Scientist: The target is an RNA polymerase sigma factor 70 region 4 type 2 domain-containing protein from Lysobacter: MDKERIWSEFVAALDSLPPTTRAVFLLHRLFDANFEDIERTTGVRMEACSRHLDVARRAMFDAAQRQSRASQDDSPQDPMR

The starting binder is a nanobody, numbered sequentially rather than by an antibody scheme: QVQLVESGGGLVQAGGTLKLSCAASGSNIFILAMAWYRQAPGKQRELVASILRDGIAFYADSVKGRFTISKDNAENTLYLRMNSLKPEDTAVYYCKALIYSGGELRNYWGQGTQVTVSS

Co-folded model of the target and the binder:
Amino acid sequence: MDKERIWSEFVAALDSLPPTTRAVFLLHRLFDANFEDIERTTGVRMEACSRHLDVARRAMFDAAQRQSRASQDDSPQDPMR
Amino acid sequence: QVQLVESGGGLVQAGGTLKLSCAASGSNIFILAMAWYRQAPGKQRELVASILRDGIAFYADSVKGRFTISKDNAENTLYLRMNSLKPEDTAVYYCKALIYSGGELRNYWGQGTQVTVSS
């Protein structure tokens, strides 16, 4: 598995998110910021954060899935992926 | 290998201005996001401002309109310009950055710089 390709796909998926959703995901999942700090700086209420996180997680998963399938279709018989 | 070093703190009178800097060192680093936190005596560390890779910034309500977060991508340096300082802004200010380096994505903290606002 090429770490740099995985990283590039992660960044692209992240950049595809609306700014507020991207901020909630980055602050919560990657910065380990608590929901009080997230609400205080983004204006997103604590109860709404889970919806943003779900949107972000699905977008990341869908992008990774799509790229994996595209690579396989171009590969002339890679038994692994 | 990756280090964050804050500078620019000090003593200033209420109404004054300070500019904090946070320099990220290291080769082949990719900074995904950066933030300023602060911790006043006896209080929990709180997020003050954050800035995304594309420059979109977020601020705590208590500093909105007075503080400006910015970055210099060429120098891997984060800034916080603090205007109209109040005694309640007195705290140790910490830089935090989310950095991809050596195939790993990690959070880094600076050691902090003291800001003291006298009345």

Colleague: All structures and effects on binding here are computed predictions, not measurements.

Scientist: The binder's Tyr100, in CDR3, hydrogen-bonds to target Glu4 and rests against Trp7. Is Tyr100 to Val bad news for binding?

Colleague: Yes, predicted binding falls sharply, so the starting design remains the running best. Valine still meets target Trp7, but the Glu4 bond disappears, along with contacts elsewhere to Leu26 and Asp37. A short, branched side chain probably cannot replace a flat ring against tryptophan.

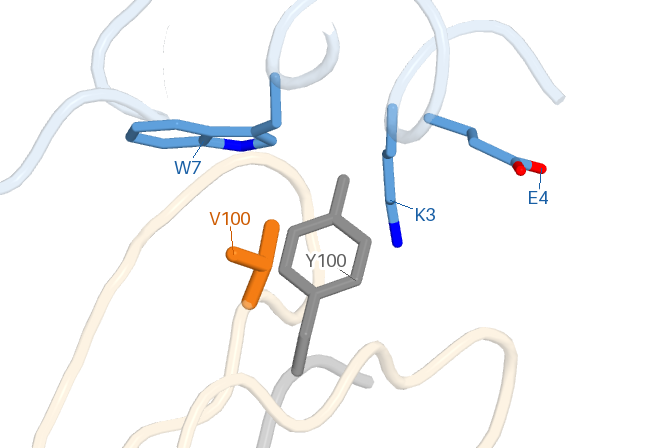
Binder Tyr100 to Val, with the old side chain gray, the new one orange, and target Lys3, Glu4 and Trp7 blue. The close-ups each come from a single predicted structure, whose polar contacts are dashed; the text follows the consensus of the predictions, so the two can differ.

Scientist: Binder Gly55 has no stable contact, while Leu105 lies against target Trp7 and Leu30. Say what Gly55 to Asp with Leu105 to Phe does to the interaction.

Colleague: It greatly loosens the modelled interaction, leaving no reliable placement for the binder. Phenylalanine may be too bulky there, but this pair cannot show which mutation is responsible.

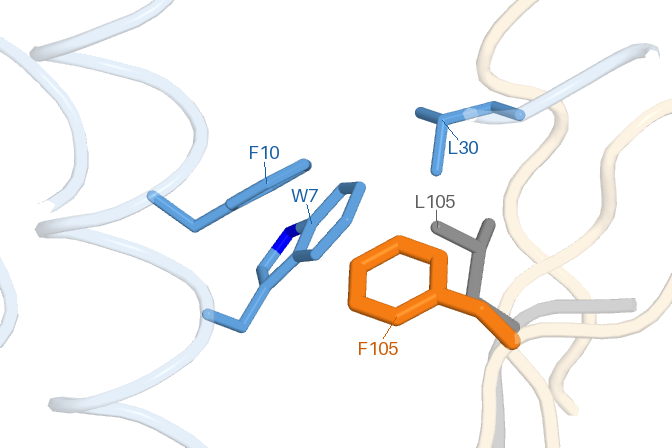
Binder Leu105 to Phe, with target Trp7, Phe10 and Leu30.

Scientist: Binder Met34 grazes target Phe31, and binder Leu98 presses on target Leu30 and Phe31. Should Met34 to Tyr with Leu98 to Phe be avoided?

Colleague: Yes, expected binding drops steeply, and the binder's position becomes uncertain. Residue 34 usually points into a nanobody's core, so tyrosine might disturb the fold, or phenylalanine might crowd the interface.

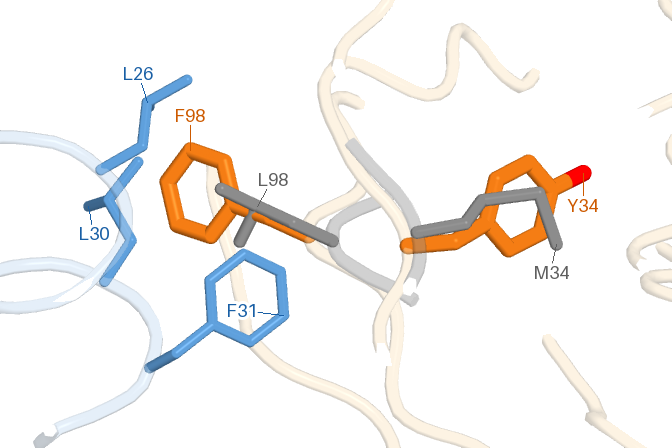
Binder Met34 to Tyr and Leu98 to Phe, with target Leu26, Leu30 and Phe31.

Scientist: The binder's Ile56, in CDR2, sits against target Pro19. True or false: relative to the running best, Ile56 to Leu with Leu98 to Tyr would favor binding.

Colleague: False; it is predicted to disfavor binding strongly. Leu56 only brushes target Ala23. Tyr98 keeps leucine's partners and hydrogen-bonds to the target's Leu30 backbone, but the binder shifts. Despite some new packing, it loses its salt bridge to target Arg40 and its hydrogen bond to Asp37. Accommodating the ring may cost more than it returns, though either mutation could contribute.

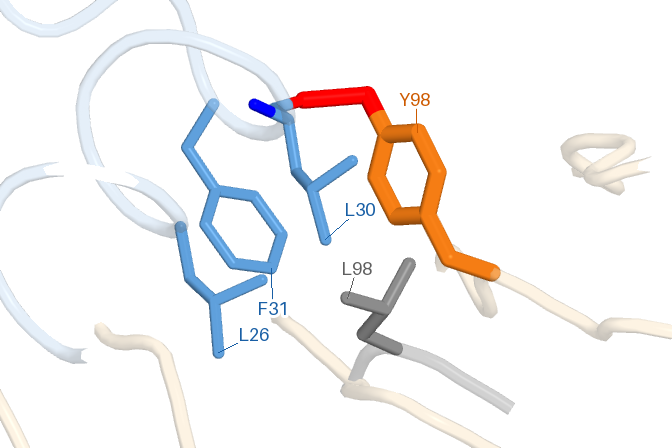
Binder Leu98 to Tyr, with target Leu26, Leu30 and Phe31.

Scientist: Binder Leu52 lightly touches target Pro19, Arg22 and Leu26. Does Leu52 to Ile with Leu98 to Ile strengthen the binder's hold?

Colleague: No, computed binding gets much weaker, with no dependable arrangement to inspect. Both mutations preserve size and hydrophobicity, which suggests that side-chain branching matters at one or both sites.

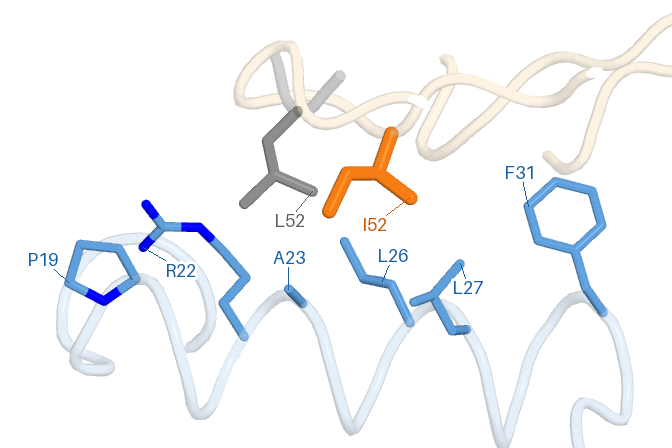
Binder Leu52 to Ile, with target residues including Pro19, Arg22, Ala23 and Leu26.

Scientist: Binder Phe30, in CDR1, covers target Trp7 and Val11. Binder Asn107 hydrogen-bonds to the target's Leu30 backbone and leans on Phe31. Would Phe30 to Lys with Asn107 to Trp likely compromise the hold?

Colleague: Yes, severely, according to the prediction, which cannot place the binder with confidence. A charge beside a hydrophobic patch or an oversized ring at 107 could each be the cause.

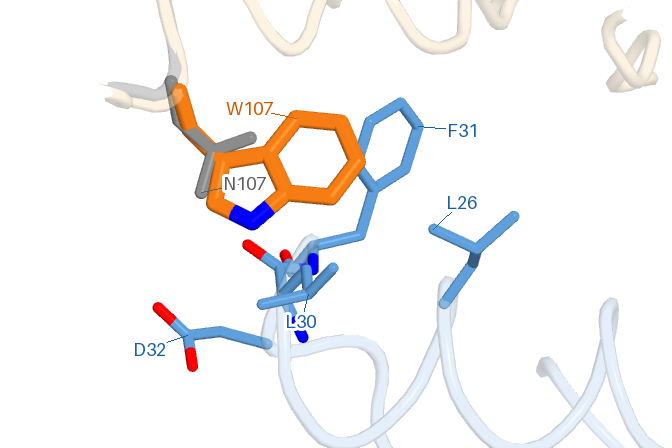
Binder Asn107 to Trp, overlaid on the earlier design's pose, with target Leu26, Leu30, Phe31 and Asp32.

Scientist: Neither Gly55 nor Arg106 of the binder consistently touches the target. Is Gly55 to Asp with Arg106 to Glu bad news for binding?

Colleague: No, it's good news: predicted binding improves, and this candidate becomes the running best. Neither new residue makes a stable contact. Binder Leu52 gains packing against target Ala23, while contacts with target Leu14, Leu27 and Arg40 are lost, so the contacts don't explain the gain. Since Asp55 is acceptable here, Leu105 to Phe looks the likelier culprit in the earlier pair.

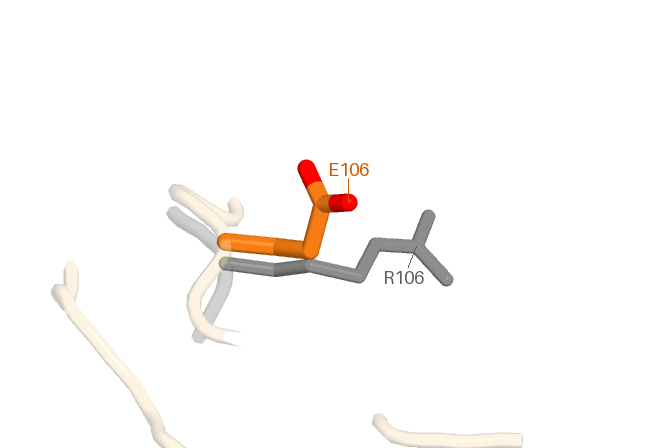
Binder Arg106 to Glu, with no target residue near enough to draw.

Scientist: With those two carried forward, binder Phe30 rests on target Trp7, and binder Ser50 skims target Leu27. Say what Phe30 to Val with Ser50 to Asp does to the interaction.

Colleague: It loosens the predicted interaction drastically, and no trustworthy complex emerges. Burying aspartate's charge beside a leucine is a plausible penalty, although valine's share is unknown.

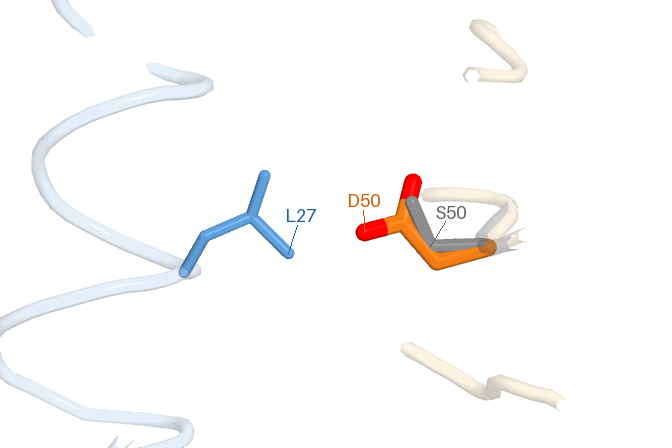
Binder Ser50 to Asp, overlaid on the earlier design's pose, with target Leu27.

Scientist: Binder Asn107, in CDR3, still bonds to the target's Leu30 backbone. Should Asn107 to Tyr alone be avoided?

Colleague: Yes, modelled binding drops a long way, and the binder has no clear placement. Together with the tryptophan candidate, this suggests too little room for a large ring.

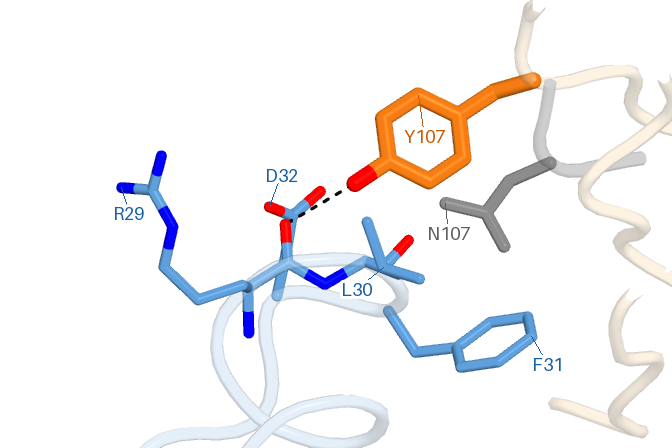
Binder Asn107 to Tyr, with target Arg29, Leu30, Phe31 and Asp32.

Scientist: Binder Ala33, in CDR1, makes no consistent contact in the running best. True or false: Ala33 to Leu would favor binding.

Colleague: True. Predicted binding improves, making this the running best. Leu33 reaches target Leu26 and Phe31, probably filling hydrophobic space that alanine leaves open. Binder Tyr37 also meets target Phe31, and the contacts with target Leu14 and Arg40 return, though binder Leu52 stops packing against target Leu26.

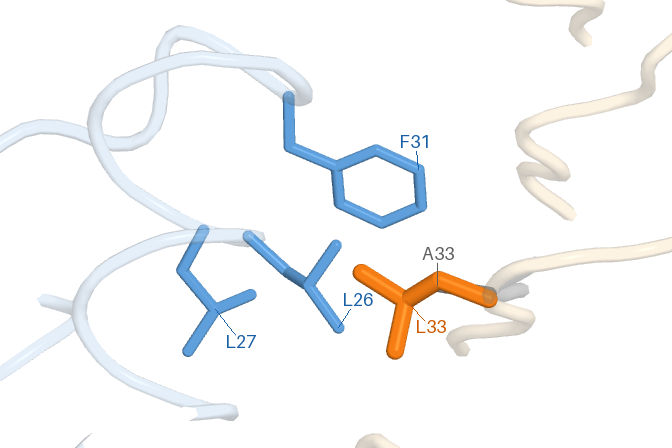
Binder Ala33 to Leu, with target Leu26, Leu27 and Phe31.

Scientist: With Leu33 kept, binder Phe30 lies against target Trp7 and Val11. Does Phe30 to Ser strengthen the hold?

Colleague: No, computed binding stays roughly where it was, so Phe30 remains. Serine only grazes target Trp7, while binder Arg53 picks up target Val11, perhaps compensating. The ring seems dispensable here, although that doesn't clear lysine or valine.

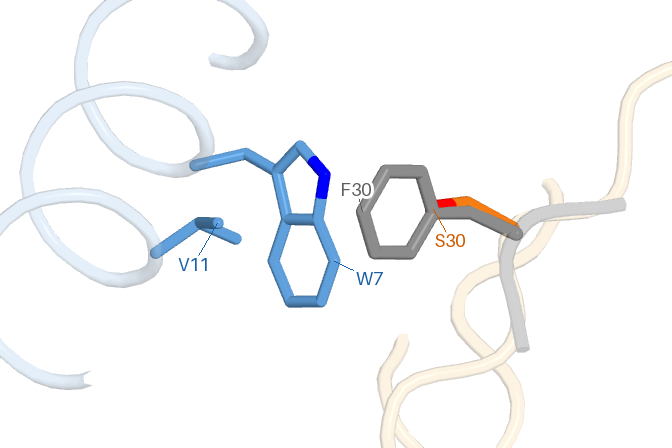
Binder Phe30 to Ser, with target Trp7 and Val11.

Scientist: Binder Asn107 now touches target Phe31 as well as bonding to the Leu30 backbone. Would Asn107 to Ile likely compromise the hold?

Colleague: Unlikely; the predicted hold is about the same, and the running best stands. Isoleucine stays against target Phe31 without the hydrogen bond, while binder Tyr37 loses its contact there. Bulk therefore seems to explain the aromatic candidates better than a missing bond does.

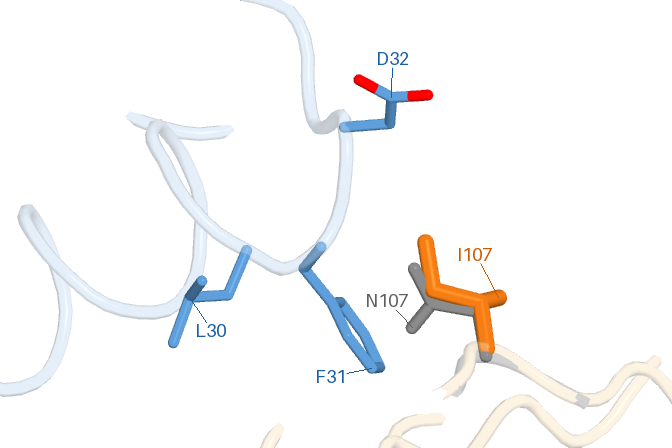
Binder Asn107 to Ile, with target Leu30, Phe31 and Asp32.

Scientist: Binder Tyr100 still engages target Glu4 and Trp7. Is Tyr100 to Phe bad news for binding?

Colleague: No, it is predicted to be neither good nor bad, and isn't adopted. Phenylalanine keeps the packing against target Trp7 but cannot bond to Glu4, implying that the hydroxyl adds little.

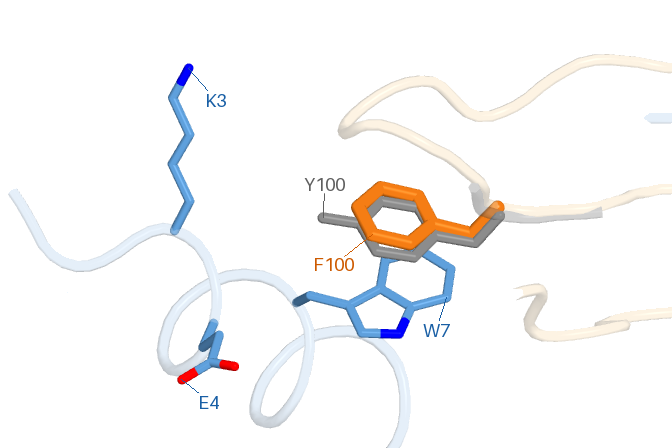
Binder Tyr100 to Phe, with target Lys3, Glu4 and Trp7.

Scientist: At that same position, say what Tyr100 to His does to the interaction.

Colleague: Nothing notable; the modelled interaction holds, and tyrosine stays. Histidine likewise keeps target Trp7 and loses Glu4. A flat ring appears to be what matters, though the valine result comes from the starting design.

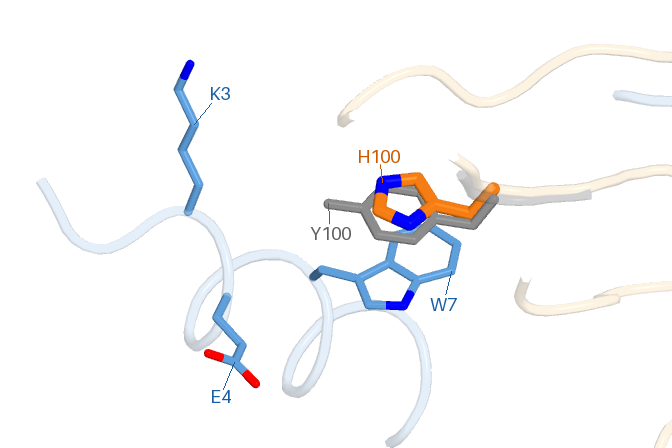
Binder Tyr100 to His, with target Lys3, Glu4 and Trp7.

Scientist: Binder Leu52, in CDR2, now nestles against target Pro19, Arg22 and Ala23. Should Leu52 to Glu be avoided?

Colleague: Yes, expected binding drops. Glutamate forms a salt bridge with target Arg22 and touches Leu26, but leucine's packing is lost, as is binder Phe58's contact with target Thr20. Binder Asp54 already pairs with that arginine, so another charge probably cannot repay the lost hydrophobic fit.

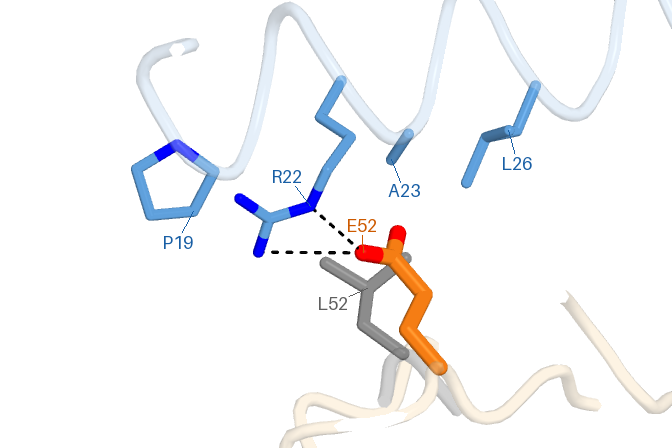
Binder Leu52 to Glu, with target Pro19, Arg22, Ala23 and Leu26.

Scientist: Binder Leu33 contacts target Leu26 and Phe31, while binder Lys96 lies along that phenylalanine and hydrogen-bonds to its backbone. True or false: Leu33 to Ala with Lys96 to Glu would favor binding.

Colleague: False; it would heavily disfavor binding, by the prediction. Both new residues touch target Leu30 instead. Binder Ala35 and Tyr37 also lose target Phe31, and the Arg40 salt bridge breaks. Undoing Leu33 presumably accounts for some of this, and glutamate's side chain cannot donate lysine's hydrogen bond.

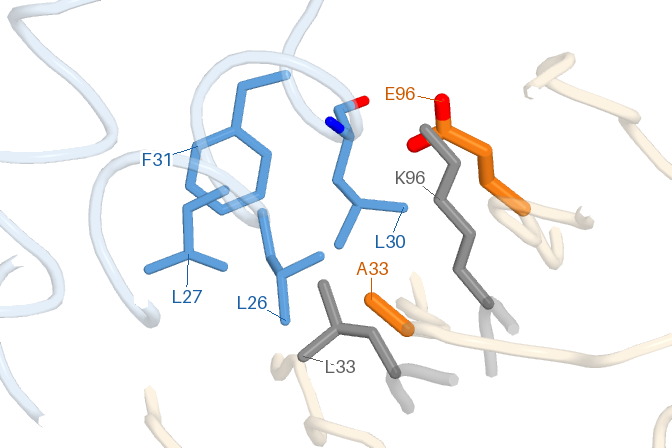
Binder Leu33 to Ala and Lys96 to Glu, with target Leu26, Leu27, Leu30 and Phe31.

Scientist: Binder Ala97 makes only glancing contact with target Phe31. Does Ala97 to Ile strengthen the hold?

Colleague: No, predicted binding hardly moves, so alanine stays. Isoleucine touches target Phe31 just as faintly, probably because this side chain points away from the interface.

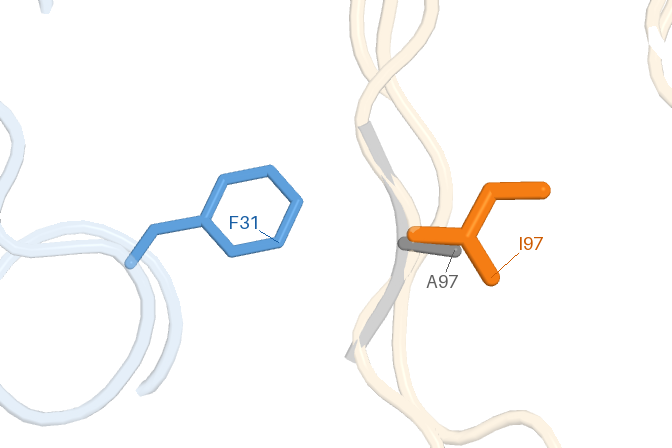
Binder Ala97 to Ile, with target Phe31.

Scientist: Which candidate is best overall?

Colleague: The one carrying Ala33 to Leu, Gly55 to Asp and Arg106 to Glu. It has a confidently modelled interface and is predicted to bind far better than the start.

Its sequence is: QVQLVESGGGLVQAGGTLKLSCAASGSNIFILLMAWYRQAPGKQRELVASILRDDIAFYADSVKGRFTISKDNAENTLYLRMNSLKPEDTAVYYCKALIYSGGELENYWGQGTQVTVSS

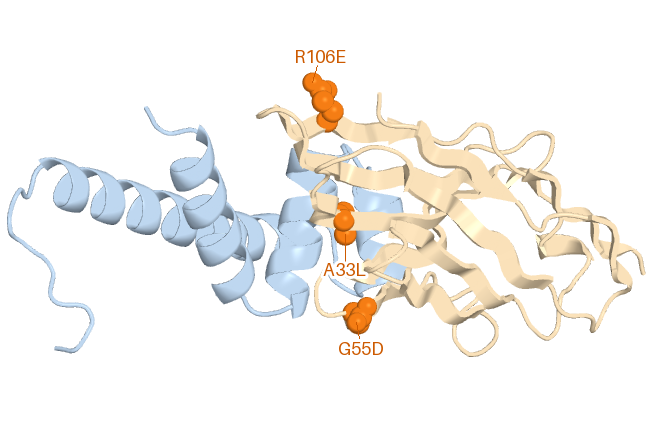
The final complex, with the target pale blue, the binder pale orange, and side chains that differ from the start as orange spheres.

Scientist: What does this target want from a binder?

Colleague: The predictions favor a close hydrophobic fit around target Leu26, Leu30 and especially Phe31. Binder Leu33, Ala35, Tyr37 and Leu98 supply it, while Lys96 and Asn107 add hydrogen bonds to the target's backbone. Leucine at 33 is the one gain traced to a single mutation. The predictions also favor a ring at binder position 100, against target Trp7, and leucine at 52. Binder Asp55 and Glu106 help as a pair, for unclear reasons.

Around this center, binder Glu46, Arg53, Asp54 and Glu104 form salt bridges with target Arg40, Asp15, Arg22 and Lys3, respectively, and binder Leu32, Leu47 and Phe58 add packing, though no candidate tests these positions. The binder tolerates serine at 30 and isoleucine at 97 or 107.

The predictions argue against large rings at binder position 107, valine at 100 and glutamate at 52. On the weaker evidence of paired mutations, they also discourage replacing Leu98, enlarging Leu105, or putting an acid at 50 or 96. On this surface, they tend to favor a side chain that fits over one that merely adds a hydrogen bond or salt bridge.